Side-chain replacements in a nanobody against an XRE-family transcriptional regulator

The target, an Actinomycetota transcriptional regulator with an XRE-family helix-turn-helix domain: MVLLRRYIGGVLREYRAERNLTLHEVAKPARVSKGYLSEVERGKKEASSEVLAAVAAALDVPLSQIILDVGFKMAATEGIIPDSVPADLVDRYGSELVEL

The starting binder, a nanobody: EVQLQESGGGLVQAGGSLRLSCAASGRTYRPITMGWFRQAPGKEREFVAEILWVIGKAYYADSVKGRFTISRDNAKNTVYLQMNSLKPEDTAVYYCAARYSILGGKLYWGQGTQVTVSS

Folding the sequences together gives this model.
Amino acid sequence: MVLLRRYIGGVLREYRAERNLTLHEVAKPARVSKGYLSEVERGKKEASSEVLAAVAAALDVPLSQIILDVGFKMAATEGIIPDSVPADLVDRYGSELVEL
Amino acid sequence: EVQLQESGGGLVQAGGSLRLSCAASGRTYRPITMGWFRQAPGKEREFVAEILWVIGKAYYADSVKGRFTISRDNAKNTVYLQMNSLKPEDTAVYYCAARYSILGGKLYWGQGTQVTVSS
Repeated sequence: MVLLRRYIGGVLREYRAERNLTLHEVAKPARVSKGYLSEVERGKKEASSEVLAAVAAALDVPLSQIILDVGFKMAATEGIIPDSVPADLVDRYGSELVEL
Repeated sequence: EVQLQESGGGLVQAGGSLRLSCAASGRTYRPITMGWFRQAPGKEREFVAEILWVIGKAYYADSVKGRFTISRDNAKNTVYLQMNSLKPEDTAVYYCAARYSILGGKLYWGQGTQVTVSS
């Protein structure tokens, strides 16, 4: 079983890497040490809600978006992501085209 | 504001291949999904393919399964559509689309790129 903190840390690391930011460049505005942030990213430490919000702000990403990304990764592991196009998705796109 | 920029369309012979690209900008976070729709003259816009961005799960219309492959590049905020074994009936304007909300909401659309498959 993969712990929630491992998913959270992974998503934070992905965003930092995408922005080409160092641990220091995120840790400083988030008011944590870079060593602590490194442990959070590797899933070795639990970030408090306040720390998580501060890191999200330093990454310029809404915290809700981080949680959604975590949720999708967990859902994939839990096997609840559909294997085929849902019928209502196809109908929904068709309806939007008519309205446009 | 979200902006989608398509490229890669053109004229190709039946049996040939094309690769479409669509780069997204205007948000600091990932889309929920990105994908492709197409519209042939006189027809309604129809679904082609989409990708659930975070996990890379791809979905296809039955008419393109096995011939088209959707993929994405996180670093470039870009989705690709590799179109192989093209047929004249694949001729259409291809539109990139993105969704940034799981609660329904607005689809963002590109300007479209023409794909023409000659027999």

The site spans helices and loops. The binder's first recognition loop, CDR1, meets a largely polar target patch around Tyr15, Glu18, Asp60 and Asp69. CDR2 covers target Phe72 and the loop from Ile81 to Val85, while CDR3 and the framework approach target Tyr93. Numbering is sequential along each chain and follows no antibody scheme.

All structures and changes in binding here are computed, not measured. Each trial modifies the parent sequence, meaning the best design so far, and is compared with it.

In trial 1, the predicted effect of Thr28Ser with Tyr29Phe is weaker binding. In the parent's CDR1, Thr28 hydrogen-bonds to target Arg19 and Asp60, and Tyr29 rests against target Pro62 and Gln65. Only a methyl and a hydroxyl are removed, yet the variant cannot be placed reliably on the target. Either loss could be responsible.

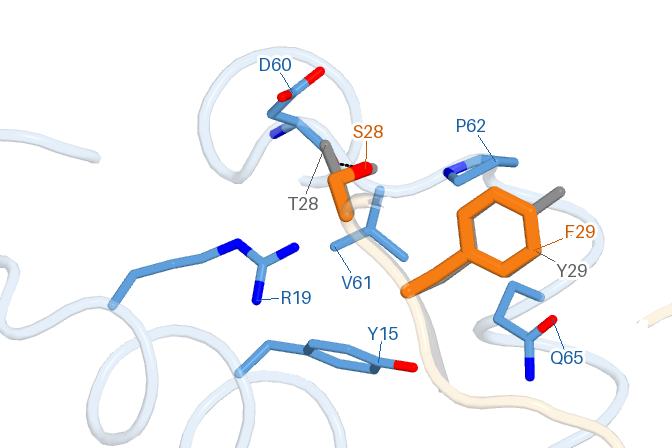
Thr28Ser and Tyr29Phe near target Arg19, Asp60, Pro62 and Gln65, with old side chains gray, new ones orange and target residues blue. Dashes in these pictures mark polar contacts in a single prediction; the description keeps to bonds found in a majority of the models.

In trial 2, introducing Thr33Leu and Val54Tyr lowers predicted affinity. Binder Thr33 grazes target Tyr93, while Val54 in CDR2 nestles against target Asp69, Phe72 and Lys73. Both replacements add bulk, so crowding is plausible, but the modelled complex is too uncertain to show it.

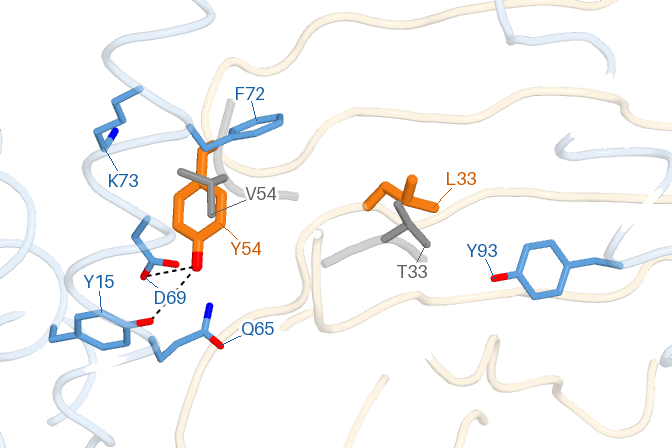
Val54Tyr and Thr33Leu with target Asp69, Phe72, Lys73 and Tyr93.

Introduced into the parent sequence in trial 3, Tyr29Arg and Lys57Arg produce a loss in computed binding. The first removes the ring lying on target Pro62, and the second reshapes the CDR2 side chain that forms a salt bridge with target Asp83. Although that positive charge is retained, no dependable binding arrangement emerges.

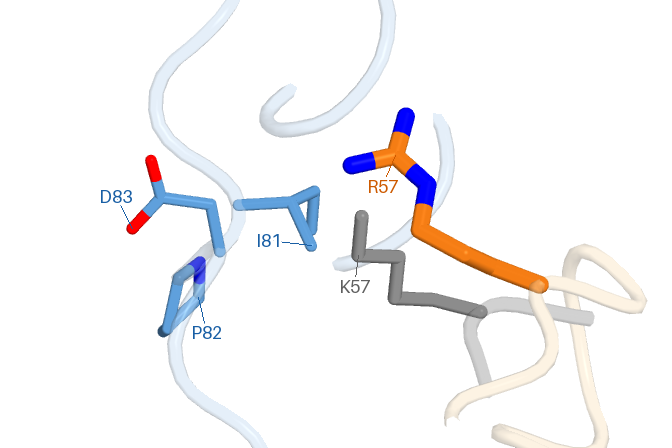
Lys57Arg beside target Ile81, Pro82 and Asp83.

Trial 4, Arg99Trp, is predicted to give a worse binder. Arg99 in CDR3 only brushes target Arg92 and Tyr93. A large, rigid indole may not fit there, though the variant's own contacts remain unresolved.

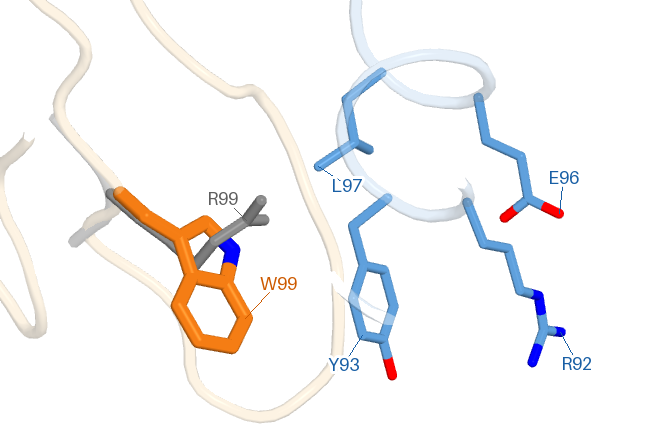
Arg99Trp near target Arg92, Tyr93, Glu96 and Leu97.

In trial 5, Arg99Val with Lys106Ser appears to boost modelled binding, and both enter the parent sequence. Binder Val99 settles against target Tyr93, suggesting that a compact hydrophobic group suits this spot better than arginine or tryptophan. Binder position 106 has no lasting contact before or after, though shedding positive charge at either position might ease repulsion from target Arg92. The gain comes despite lost contacts, including a hydrogen bond from binder Glu50 to target Tyr93.

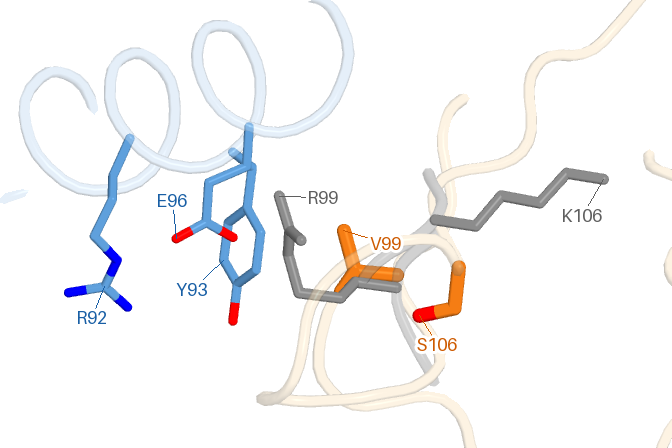
Arg99Val and Lys106Ser with target Arg92, Tyr93 and Glu96.

In trial 6, the expected effect of Glu50Ile with Ile102Pro is stronger binding, and both are kept. In CDR2, Glu50 hardly reaches target Leu89, whereas Ile50 lies against target Leu89, Val90 and Tyr93, a hydrophobic surface that plausibly prefers hydrocarbon to charge. In CDR3, Pro102 makes only glancing contact, as isoleucine did, but could help by stiffening the loop. Elsewhere, binder Phe47 and Tyr59 gain packing, while Leu52 leaves target Phe72 and binder Lys57 loses its salt bridge.

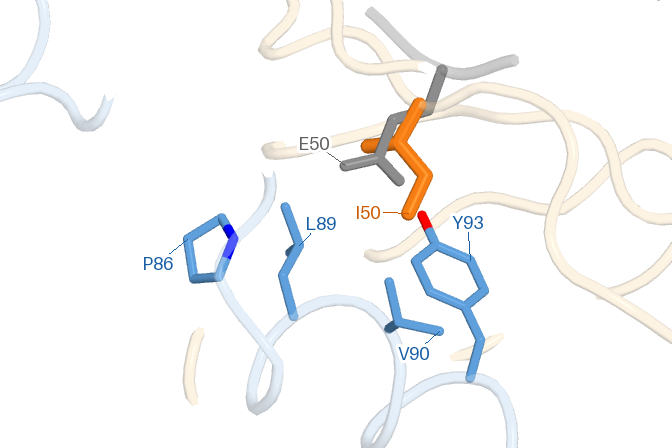
Glu50Ile among target Pro86, Leu89, Val90 and Tyr93.

In trial 7, introducing Tyr29Phe and Ser101Pro sharply decreases predicted affinity. The binder's ring beside target Pro62 loses its hydroxyl, and proline constrains CDR3 where serine skimmed target Arg92. Without a trustworthy model of the complex, the contacts cannot say which matters more.

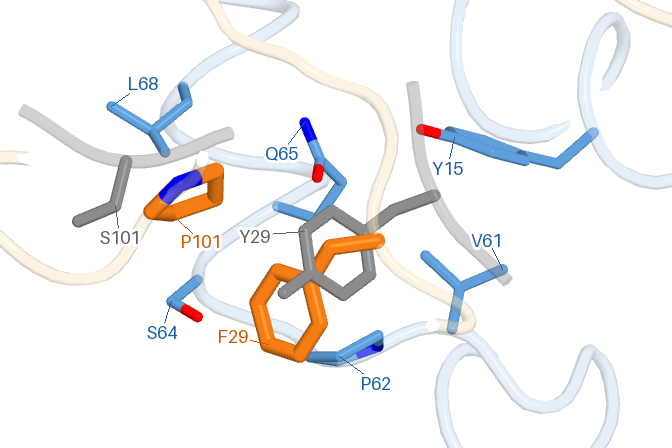
Tyr29Phe and Ser101Pro with target Pro62, Gln65 and Leu68.

Placed in the parent sequence in trial 8, Thr33Tyr and Ile50Tyr produce a loss in predicted binding. Binder position 33 trades a hydrogen bond to target Tyr93 for contact with Leu89. Binder Tyr50 still meets target Tyr93 but gives up Leu89 and Val90. Two added rings may fit this patch less closely than the smaller, branched side chains.

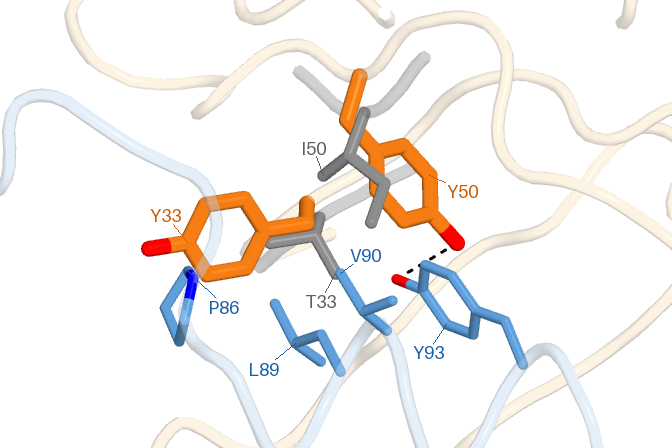
Ile50Tyr and Thr33Tyr near target Leu89, Val90 and Tyr93.

Trial 9, Ile50Tyr with Tyr59Phe, is expected to give a much worse binder. This time binder Tyr50 touches target Val85 and Leu89, abandoning Val90 and Tyr93. Phe59 in CDR2 still lines the target loop but lacks the hydroxyl that bonded to the backbone of target Pro82. Both losses probably contribute.

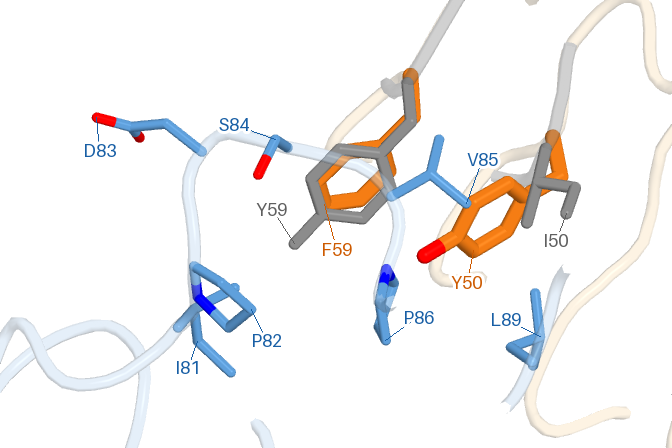
Tyr59Phe and Ile50Tyr with target Pro82, Val85 and Leu89.

In trial 10, Thr28Trp with Ile55Met appears to compromise computed binding severely. Tryptophan cannot reproduce the small binder hydroxyl that bonds to the backbone of target Asp60. Methionine substitutes a flexible chain for the branched one seated among target Phe72, Lys73, Ala76 and Ile81. The variant's placement is uncertain, so both explanations are tentative.

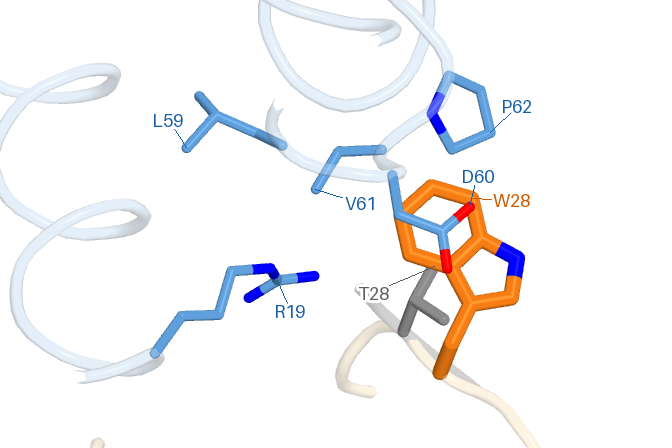
Thr28Trp, with the variant overlaid on the parent's pose, near target Arg19, Asp60 and Pro62.

In trial 11, the predicted effect of Leu52Ile is stronger binding, and it joins the parent sequence. Leu52 in CDR2 only skirts target Ile81 and Leu89, whereas Ile52 reaches the ring of target Phe72. This lone replacement preserves size and hydrophobic character, so the benefit seems to come from shape, with the branch moved closer to the backbone.

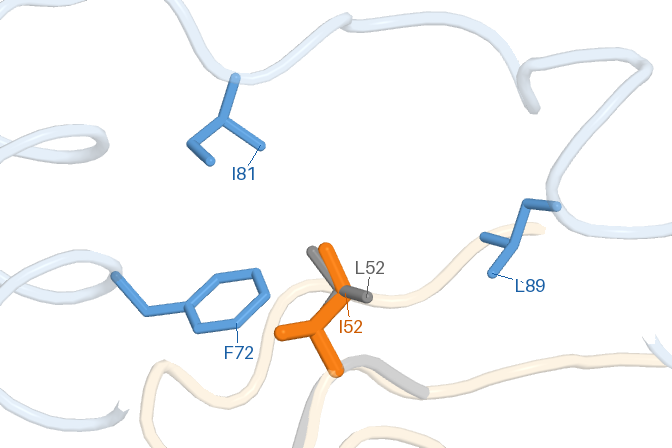
Leu52Ile with target Phe72, Ile81 and Leu89.

In trial 12, introducing Tyr29Phe and Ser106Lys greatly reduces modelled affinity. Binder Phe29 keeps the contacts with target Pro62 and Gln65. In CDR3, Lys106 loses serine's faint contact with target Arg92, and binder Leu103 loses a backbone hydrogen bond to the same arginine. Charge repulsion may play a part, but these modest changes do not fully explain so large a drop.

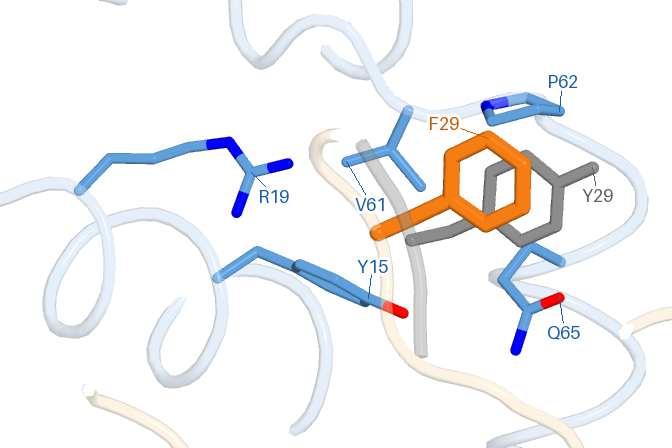
Tyr29Phe beside target Tyr15, Pro62 and Gln65.

Introduced in trial 13, Tyr59Leu and Ala98Tyr produce a large loss in predicted binding. Binder Tyr59 stretches along target Pro82 through Pro86, and leucine offers neither its flat face nor its hydrogen bond. Tyrosine also adds bulk to CDR3 where alanine scarcely met target Tyr93. The new contacts cannot be assigned reliably.

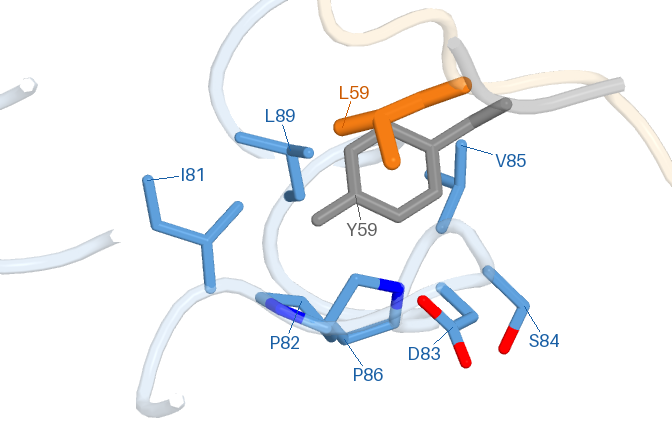
Tyr59Leu alongside target Ile81 through Pro86 and Leu89.

Trial 14, Ala97Pro with Pro102Leu, is computed to give a worse binder. Binder position 97 stays against target Tyr93. Leu102, however, loses the backbone hydrogen bond that proline now makes to target Arg92 and loosens its hold on target Leu68. Pro102 may keep CDR3 in a useful shape, although strain from the new Pro97 is also possible.

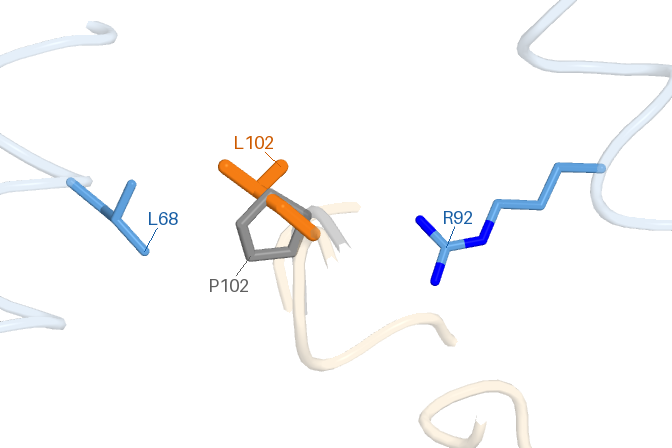
Pro102Leu with target Leu68 and Arg92.

In trial 15, Arg30Thr appears to compromise predicted binding badly. Arg30 in CDR1 forms salt bridges with target Glu14, Glu18 and Asp69 and leans on Tyr15. Threonine makes only marginal contacts, and several interactions elsewhere disappear. It is probably too short to engage this acidic patch.

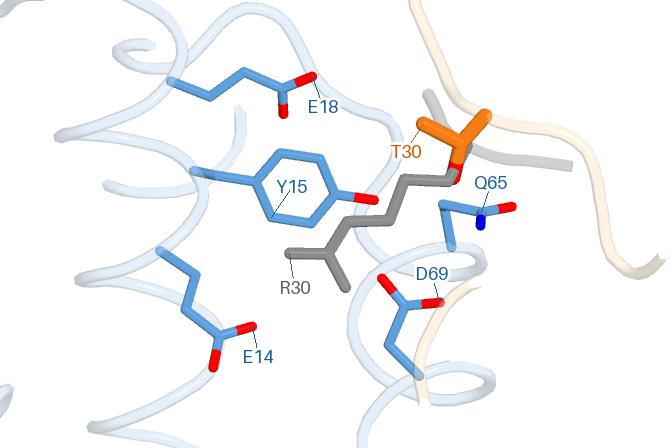
Arg30Thr near target Glu14, Tyr15, Glu18 and Asp69.

In trial 16, the expected effect of Arg30His with Val54Ala is stronger binding, and both are carried forward. Binder His30 gives up the salt bridges but stays against target Tyr15 and hydrogen-bonds to both Tyr15 and Asp69. Binder Ala54 retains contact with target Asp69 and Phe72 and gains a backbone hydrogen bond to Lys73, perhaps because a smaller side chain lets CDR2 approach the helix. Together they apparently outweigh the loss of backbone hydrogen bonds from binder Ser101 and Leu103 to target Arg92.

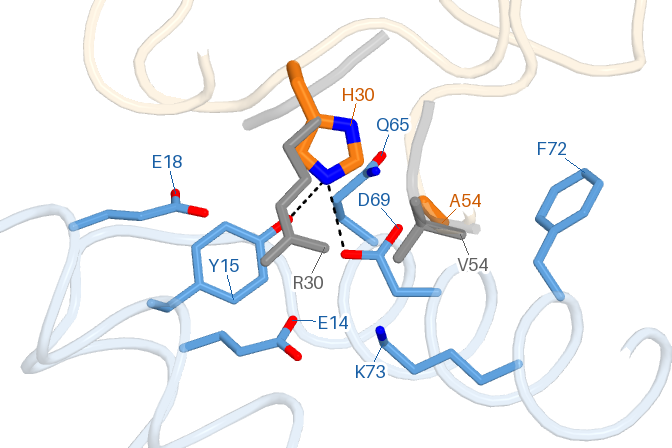
Arg30His and Val54Ala with target Tyr15, Asp69, Phe72 and Lys73.

Added to the parent sequence in trial 17, His30Arg and Ala58Pro produce essentially no net change in predicted binding, and neither is kept. Arginine recovers its salt bridges, while binder position 58 remains without steady contact and neighboring Lys57 leaves target Asp83. Arginine and histidine may therefore serve about equally well, unless the proline masks a difference.

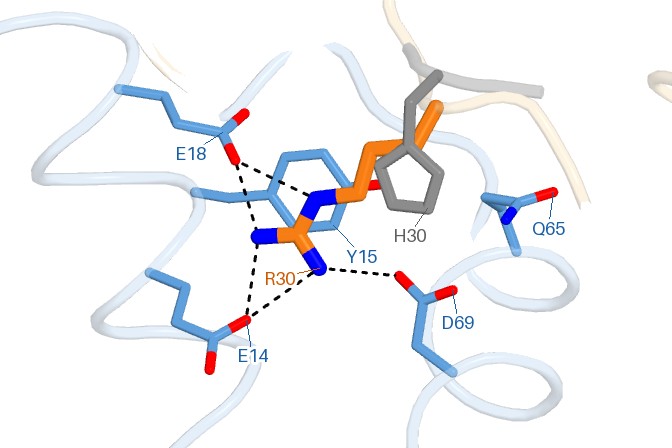
His30Arg near target Glu14, Tyr15, Glu18 and Asp69.

Trial 18, His30Tyr with Leu107Tyr, is predicted to give a far worse binder. Binder Tyr30 still touches target Tyr15 but loses histidine's hydrogen bonds, suggesting that a ring alone is insufficient. In CDR3, Tyr107 keeps target Tyr93 but loses Glu96, which may add to the cost.

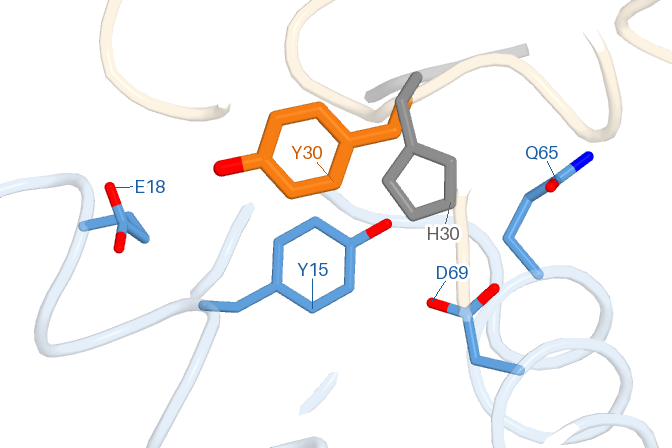
His30Tyr with target Tyr15, Glu18, Gln65 and Asp69.

In trial 19, Ile32Val with Ile55Phe appears to weaken modelled binding greatly. Both binder isoleucines press on target Phe72. Shortening one could leave a gap, and enlarging the other could crowd target Ala76 and Ile81, but the variant yields no convincing complex in which to check.

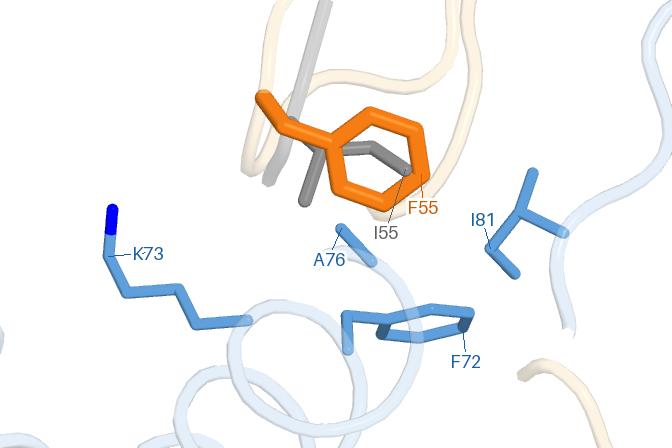
Ile55Phe among target Phe72, Lys73, Ala76 and Ile81.

The best design is the parent sequence established in trial 16, which is predicted to bind far better than the start. It carries Arg30His, Glu50Ile, Leu52Ile, Val54Ala, Arg99Val, Ile102Pro and Lys106Ser.

Its sequence: EVQLQESGGGLVQAGGSLRLSCAASGRTYHPITMGWFRQAPGKEREFVAIIIWAIGKAYYADSVKGRFTISRDNAKNTVYLQMNSLKPEDTAVYYCAAVYSPLGGSLYWGQGTQVTVSS

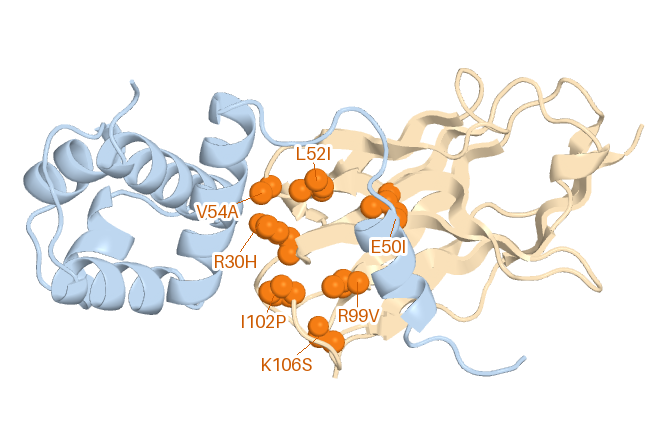
The whole final complex, with the target pale blue, the binder pale orange and side chains that differ from the start as orange spheres.

The predictions favor compact hydrophobic side chains around two target rings. Target Tyr93 and its helix take binder Ile50 and Val99, supported by Phe37, Leu107, Trp109 and hydrogen bonds from Thr33. Target Phe72 takes binder Ile32, Ile52, Ile55 and a small Ala54. Among the retained replacements, only Leu52Ile shows its benefit in isolation.

On the polar surfaces, the predictions favor binder Thr28 against target Asp60, histidine or arginine at binder position 30 facing target Asp69, and binder Tyr59 along the target loop at Pro82. In CDR3, they favor Pro102 and an uncharged Ser106 near target Arg92.

They argue against threonine at binder position 30 and tryptophan at 99. Less directly, since the evidence comes from paired replacements, they also discourage replacing binder Tyr29 or Tyr59 and adding bulky aromatic side chains at binder positions 28, 33, 50, 54, 55, 98 or 107.